The starting design is an 80-residue minibinder that lays its first two helices against a CopG-family ribbon-helix-helix protein from Opitutaceae, possibly just one domain of it. Every structure and binding outcome here is predicted by computer, and none is measured.

Target: MKSSLTMDKLLPVRTTFSFYTEDLDAIRELRRELRELGLRIDTVKAVRGILHVTSESELLARSIIQFKADEAKKGPREIEMVETRLSVILPAEDLRKLDDVVDELDMKRIKMSRSYVLRALIRSLPPVKTIFKPLAKFTEEKNKAVREQAIKARAATRATRAKKRR

Starting design: NDDDERDNADIARYYRDLFQEHVSVGIEAGLSIDEAAAILVSEAKRGIANLPGKSPRSKRTILAAFLRQADEYVERKRRQ

Modelled complex:
């Protein structure tokens, strides 16, 4: 269950991730496939969307296990892929979700950085067709104050009410 | 300096992205684009005013950039 926060409560935080070029290529490919389906988002929205659609701990654990297995299959040359950095501003809430995953793994004696966890999530996404609808919905996240004002306006005009989200 | 200016621009884009993401909620529920924008601009102004670690000059710069970008978006949506 995700709460709809007003914009003044979504504190911006600058975050830098250590990636490899193949991780950025995976984000570019995701964005290309989404564009073909009619959803245009930039890299920051893609990162936020990935964090949203992978937030359940069971899916996250599966993604991490799969990523580790895939990394173990790589030869030495692939392991030496060119490092790069992604610097973005994210809501503090999104970073807290990522840090919760890092902490959960640490409690299980699996030390992984924020960057490594995010890389695992990116590389282990289900097919685009599977995540398109939840991702599109996330990128149009509802603002509670705007929704409440619109409900009042419609009630005054049409005497029709819509249930508030909980 | 250049790092501060880049950070301020990035923060303005952050609020622009949130504004664009959330405008559709009001429109789908029956507000005009102007009504929805007014609510979201008010929220952004409060958020910017309360940014930790930013000088009043930086906050003014962020707000001016955000307002320009929000107005450009509203004008584009009106033409649609």
């Amino acid at each position: 269950m995700k709460s709809s926060l007003t914009m003044d409560k979504l504190l911006p935080v600058r975050t830098t991730f250590s990636f490899y070029t193949e991780d950025l290529d995976a984000i570019r490919e995701l964005r290309r496939e989404l564009r073909e389906l009619g959803l245009r988002i930039d890299t920051v929205k893609a990162v936020r969307g990935i964090l949203h659609v992978t937030s359940e701990s069971e899916l996250l654990a599966r993604s991490i296990i799969q990523f580790k297995a895939d990394e173990a299959k790589k030869g030495p040359r692939e392991i030496e892929m060119v490092e790069t950095r992604l610097s973005v501003i994210l809501p503090a809430e999104d970073l807290r979700k990522l840090d919760d995953v890092v902490d959960e793994l640490d409690m299980k004696r699996i030390k992984m950085s924020r960057s490594y966890v995010l890389r695992a999530l990116i590389r282990s996404l289900p097919p685009v067709k599977t995540i398109f609808k939840p991702l599109a919905k996330f990128t149009e996240e509802k603002n509670k104050a705007v929704r409440e004002q619109a409900i009042k306006a419609r009630a005054a005009t049409r005497a029709t009410r819509a249930k508030k989200r909980r | 300096n250049d790092d501060d200016e880049r950070d301020n621009a990035d923060i303005a884009r952050y609020y622009r992205d949130l504004f664009q993401e959330h405008v559709s909620v009001g429109i789908e529920a029956g507000l005009s684009i102007d009504e929805a924008a007014a609510i979201l601009v008010s929220e952004a102004k409060r958020g910017i005013a309360n940014l930790p670690g930013k000088s009043p000059r930086s906050k003014r710069t962020i707000l001016a950039a955000f307002l320009r970008q929000a107005d450009e978006y509203v004008e584009r949506k009106r033409r649609q």

Binder helix 1 runs from the target's strand residues P12, R14, I89 and P91 to its helix around V146. Binder helix 2 covers target T6, M7 and D8, and shares M7 with helix 1. Each variant is compared with the parent, meaning the best design so far.

With Y14→F + G26→Y + V74→L, predicted affinity increases. Binder F14 gives up the tyrosine's hydrogen bond to the target L10 backbone but stays against P12, I89 and P91, a nonpolar patch suited to a plain aromatic ring. Y26 covers target V146 and A150, which glycine hardly reached, while position 74 makes no lasting contact. The added burial at 26 may help, though no substitution is tested alone. This variant becomes the parent.

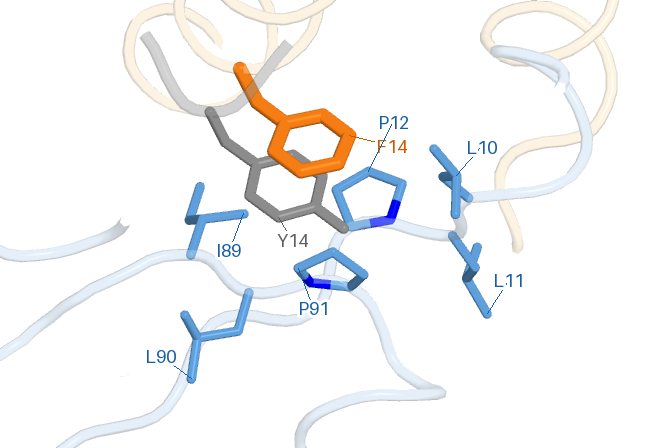
Y14→F beside target L10, P12, I89 and P91, with the old side chain in gray, the new one in orange and target residues in blue. In every panel, a dashed line is a polar contact in that particular model; the text goes by what most predictions agree on, which may be fewer bonds.

D10→E + F14→G + A29→Q is computed to be strongly unfavorable. No reliable binding mode emerges, so only the parent's contacts can guide an explanation. Glycine removes the ring covering target P12, I89 and P91, a likely cost. The other substitutions lengthen the acid paired with target R14 and enlarge a residue near R147.

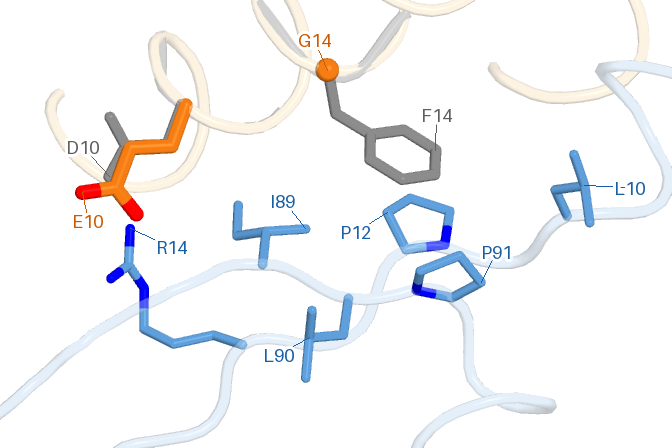
F14→G and D10→E overlaid on the parent's pose, near target P12, R14, I89 and P91.

Predicted affinity decreases sharply for D10→Y + F14→L, and the binder's placement is uncertain. Tyrosine cannot replace the aspartate's salt bridge to target R14, and leucine offers the proline-rich patch less flat surface than phenylalanine. Either could matter.

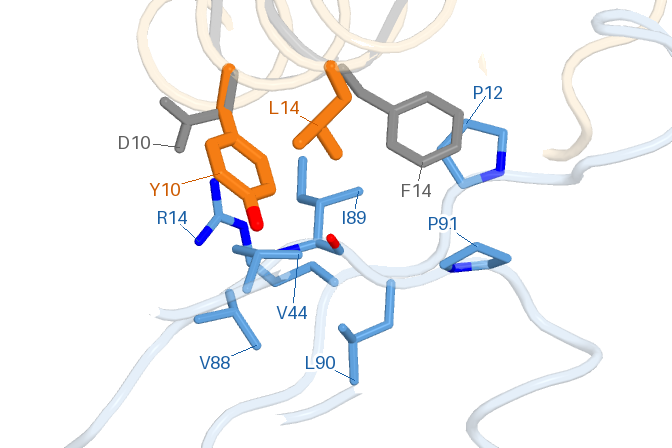
F14→L and D10→Y overlaid on the parent's pose, near target P12, R14, I89 and P91.

Y26→M + G47→R + P52→L also brings a large decrease in predicted affinity, with no dependable pose. It takes away the ring on target V146 and A150 and the proline on target L11. Arginine might pair with nearby target D8, but may not fit where the parent has only glycine.

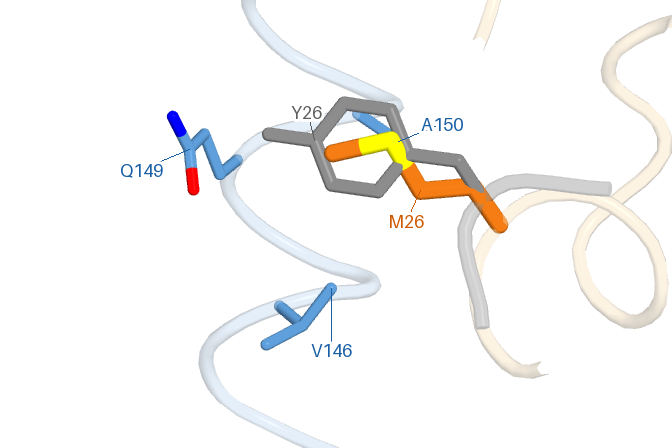
Y26→M beside target V146, Q149 and A150.

The combination E21→D + V25→A + E43→K is computed to be highly unfavorable. Binder D21 keeps the salt bridge to target K45, but the smaller A25 no longer reaches N143. K43 touches target D8 while giving up T6, M7 and the hydrogen bond to the M7 backbone, and binder R46 loses its packing against D8. A complementary charge at 43 apparently cannot offset these losses.

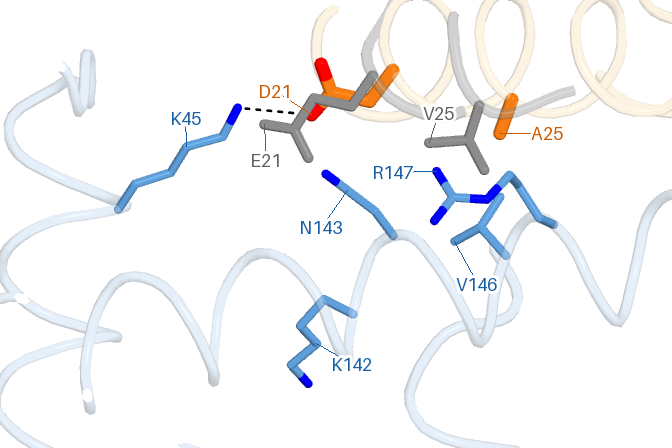
V25→A and E21→D beside target K45, N143, V146 and R147.

For L18→F + E43→L, predicted affinity decreases steeply and the complex cannot be modelled with confidence. Leucine's side chain cannot make the glutamate's hydrogen bond to the target M7 backbone. Phenylalanine may also crowd the space that binder L18 fills against target M7 and L10.

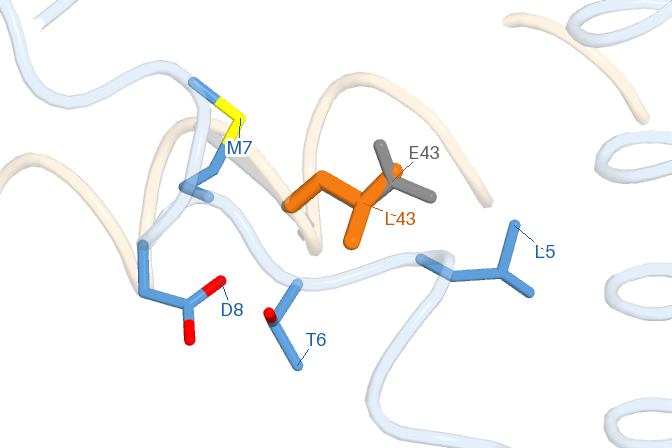
E43→L beside target T6, M7 and D8.

D10→E + G30→Y + L40→W is computed to be very unfavorable, again without a trustworthy pose. The parent's G30 hydrogen-bonds through its backbone to target R154, and tyrosine may disturb that loop. Tryptophan adds considerable bulk against target M7, and the longer acid could shift the pairing with target R14.

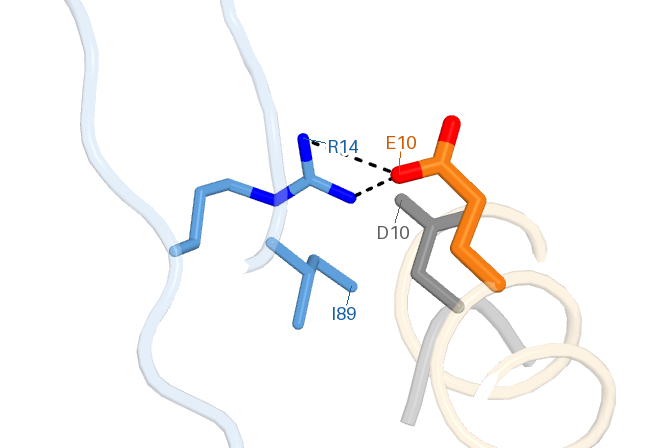
D10→E beside target R14 and I89.

With R46→K + P52→E, predicted affinity decreases. Binder R46 lay against target D8 and formed a salt bridge, whereas lysine only grazes it, so the broad guanidinium group may matter as well as the charge. E52 also loses the proline's nonpolar contact with target L11.

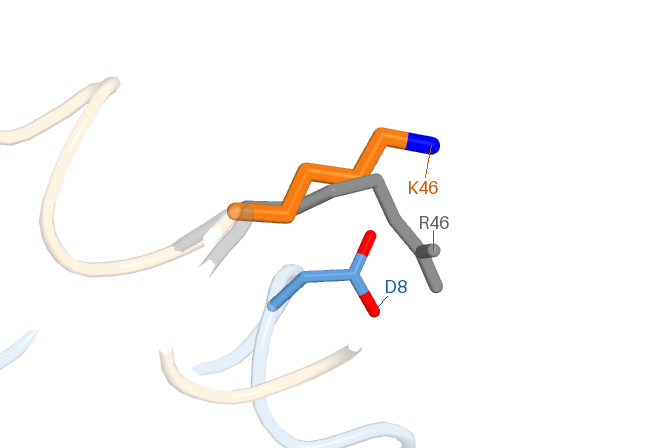
R46→K beside target D8.

L18→Q + E21→Q + Y26→R causes a large decrease in predicted affinity and leaves the pose unresolved. Polar side chains replace those covering target M7, L10, V146 and A150, and the charge that paired with target K45 disappears. Poorer hydrophobic burial is a plausible cause.

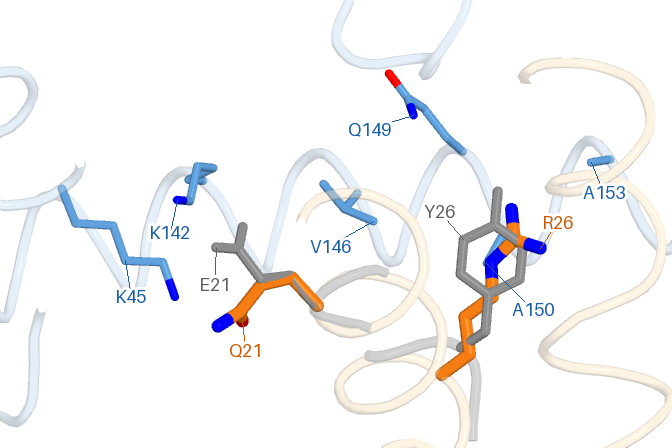
Y26→R and E21→Q overlaid on the parent's pose, near target K45, V146 and A150.

E43→A + P52→T + R68→F is computed to be unfavorable. Alanine removes an acid from beside target D8, but it is too short to keep the T6 contact or the M7 backbone hydrogen bond. T52 only brushes target L11, and position 68 has no lasting contact either way. The thinner interface probably explains the result.

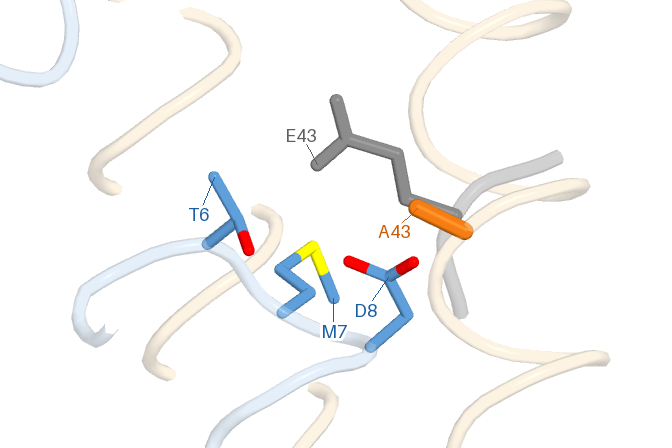
E43→A beside target T6, M7 and D8.

With D7→L + E43→Q, predicted affinity increases. Binder Q43 keeps the contacts with target T6 and M7, backbone hydrogen bond included, without placing a negative charge next to D8. That relief is a plausible source of the gain, although the two substitutions are not separated. Binder L7 rests against target R14 in place of a salt bridge. Binder D10 also loses its bridge to R14, while E35 gains one to target R158. This is the new parent.

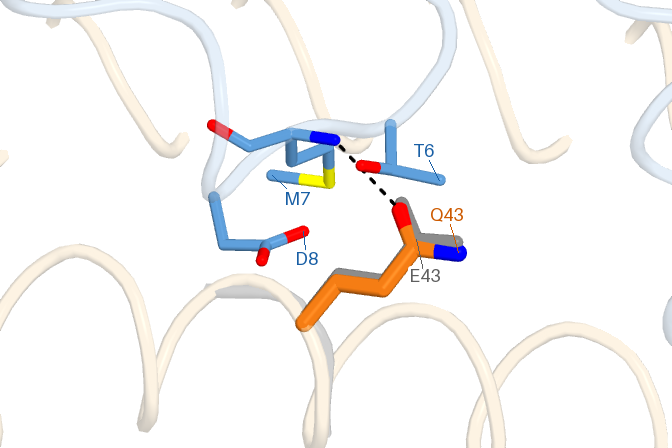
E43→Q beside target T6, M7 and D8.

Predicted affinity decreases with L7→W + F19→L + Q43→H. The tryptophan reaches beyond target R14 to S87 and I89, but binder L19 largely withdraws from target M7, and H43 keeps only T6. Binder I39 also leaves target A153. The extra strand contact seems not to make up for a looser hold on M7.

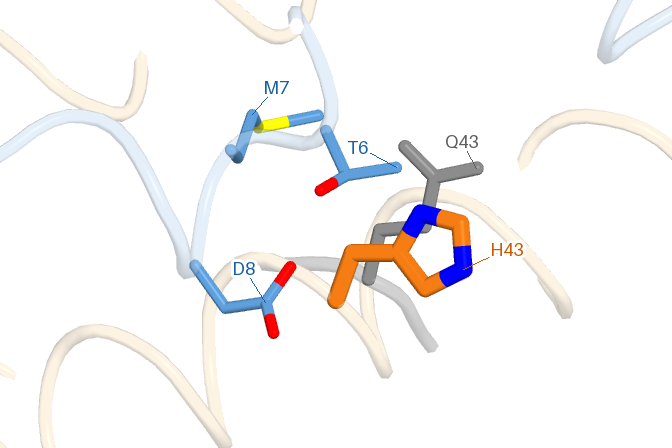
Q43→H beside target T6, M7 and D8.

R13→K + V23→F + V41→R is computed to be favorable. None of these positions makes lasting contact with the target before or after. Binder E35 newly leans against target R154, but the contacts do not really explain the gain, which may be indirect. All three substitutions pass into the parent.

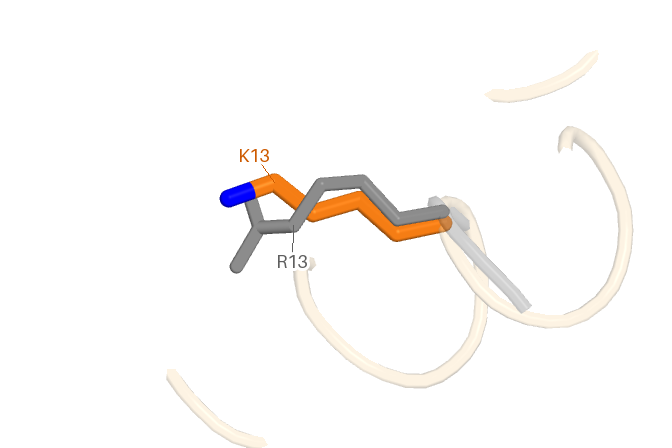
R13→K, with no target residue close enough to be drawn.

For I11→L + F19→Y + Q43→H, predicted affinity decreases sharply. Binder L11 sits more fully on target P12 and I89, but Y19 scarcely meets target M7. H43 touches M7 without the backbone hydrogen bond or the T6 contact. Binder H22 loses M7 too, and E35 comes off target R154. Weaker contact around M7 is again a likely cost.

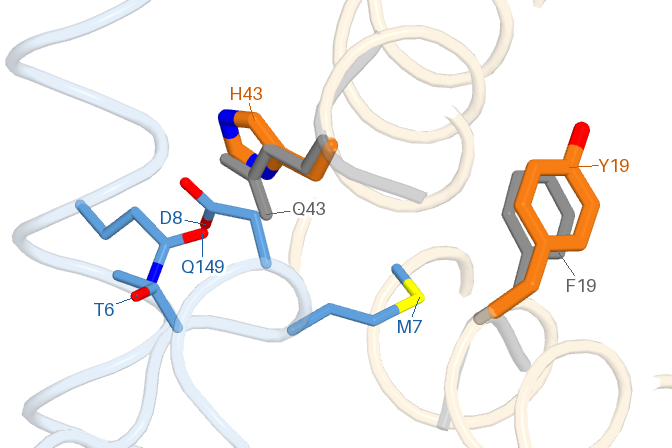
Q43→H and F19→Y beside target T6, M7, D8 and Q149.

I11→A + F14→L is computed to be strongly unfavorable. Binder L14 still meets target P12 and P91 but misses I89, which A11 only skims. At the far end, binder G30 and E35 lose target R154, and L31 loses A150. Underfilling the strand patch may alter how the whole binder sits.

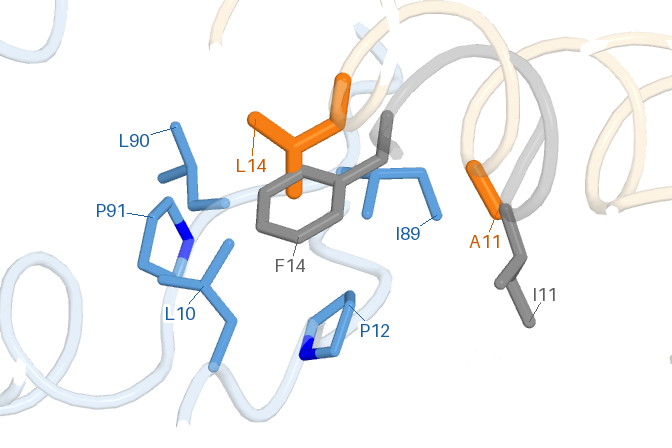
F14→L and I11→A beside target P12, I89 and P91.

With L7→D + E21→K + A44→L, predicted affinity decreases greatly, and no convincing pose is found. Binder K21 would put a positive charge near target K45, and leucine may overfill the space that A44 occupies against target M7. Aspartate at 7 was present in earlier parents, so it seems a less likely cause.

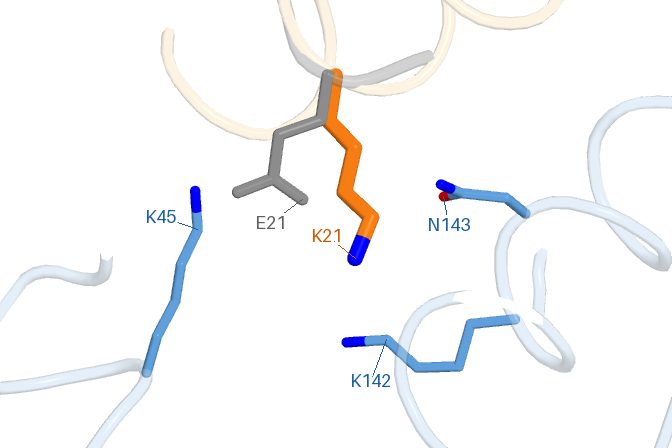
E21→K overlaid on the parent's pose, near target K45, K142 and N143.

The best design overall carries D7→L + R13→K + Y14→F + V23→F + G26→Y + V41→R + E43→Q + V74→L. Its predicted affinity is far higher than the starting design's, and its interface is modelled with confidence, with the salt bridge from binder D10 to target R14 present again.

Final design: NDDDERLNADIAKFYRDLFQEHFSVYIEAGLSIDEAAAILRSQAKRGIANLPGKSPRSKRTILAAFLRQADEYLERKRRQ

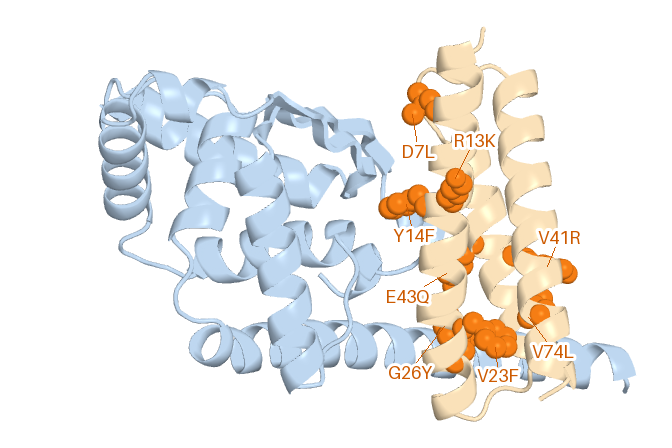
The final complex, with the target in pale blue, the binder in pale orange and side chains that differ from the start as orange spheres.

Since every variant combines substitutions, preferences at single positions remain inferences. The predictions favor a binder that encloses target M7 with L18, F19, H22, L40 and a small A44. Beside these, they favor glutamine at 43, which is long enough to hydrogen-bond to the M7 backbone and carries no charge to repel target D8.

On either side, the predictions favor aromatic rings: binder F14 on target P12, I89 and P91, and Y26, alongside V25, on the helix around target V146 and A150. Binder P52 covers target L11, and the G30 backbone meets target R154. The charged partners are binder D10 for target R14, R46 for D8, and E35 for R158.

What the predictions suggest avoiding is a smaller residue at 14, extra bulk at 18, 40 or 44, polar replacements in the hydrophobic patches, a positive charge facing target K45, and any side chain at 43 that gives up the backbone hydrogen bond.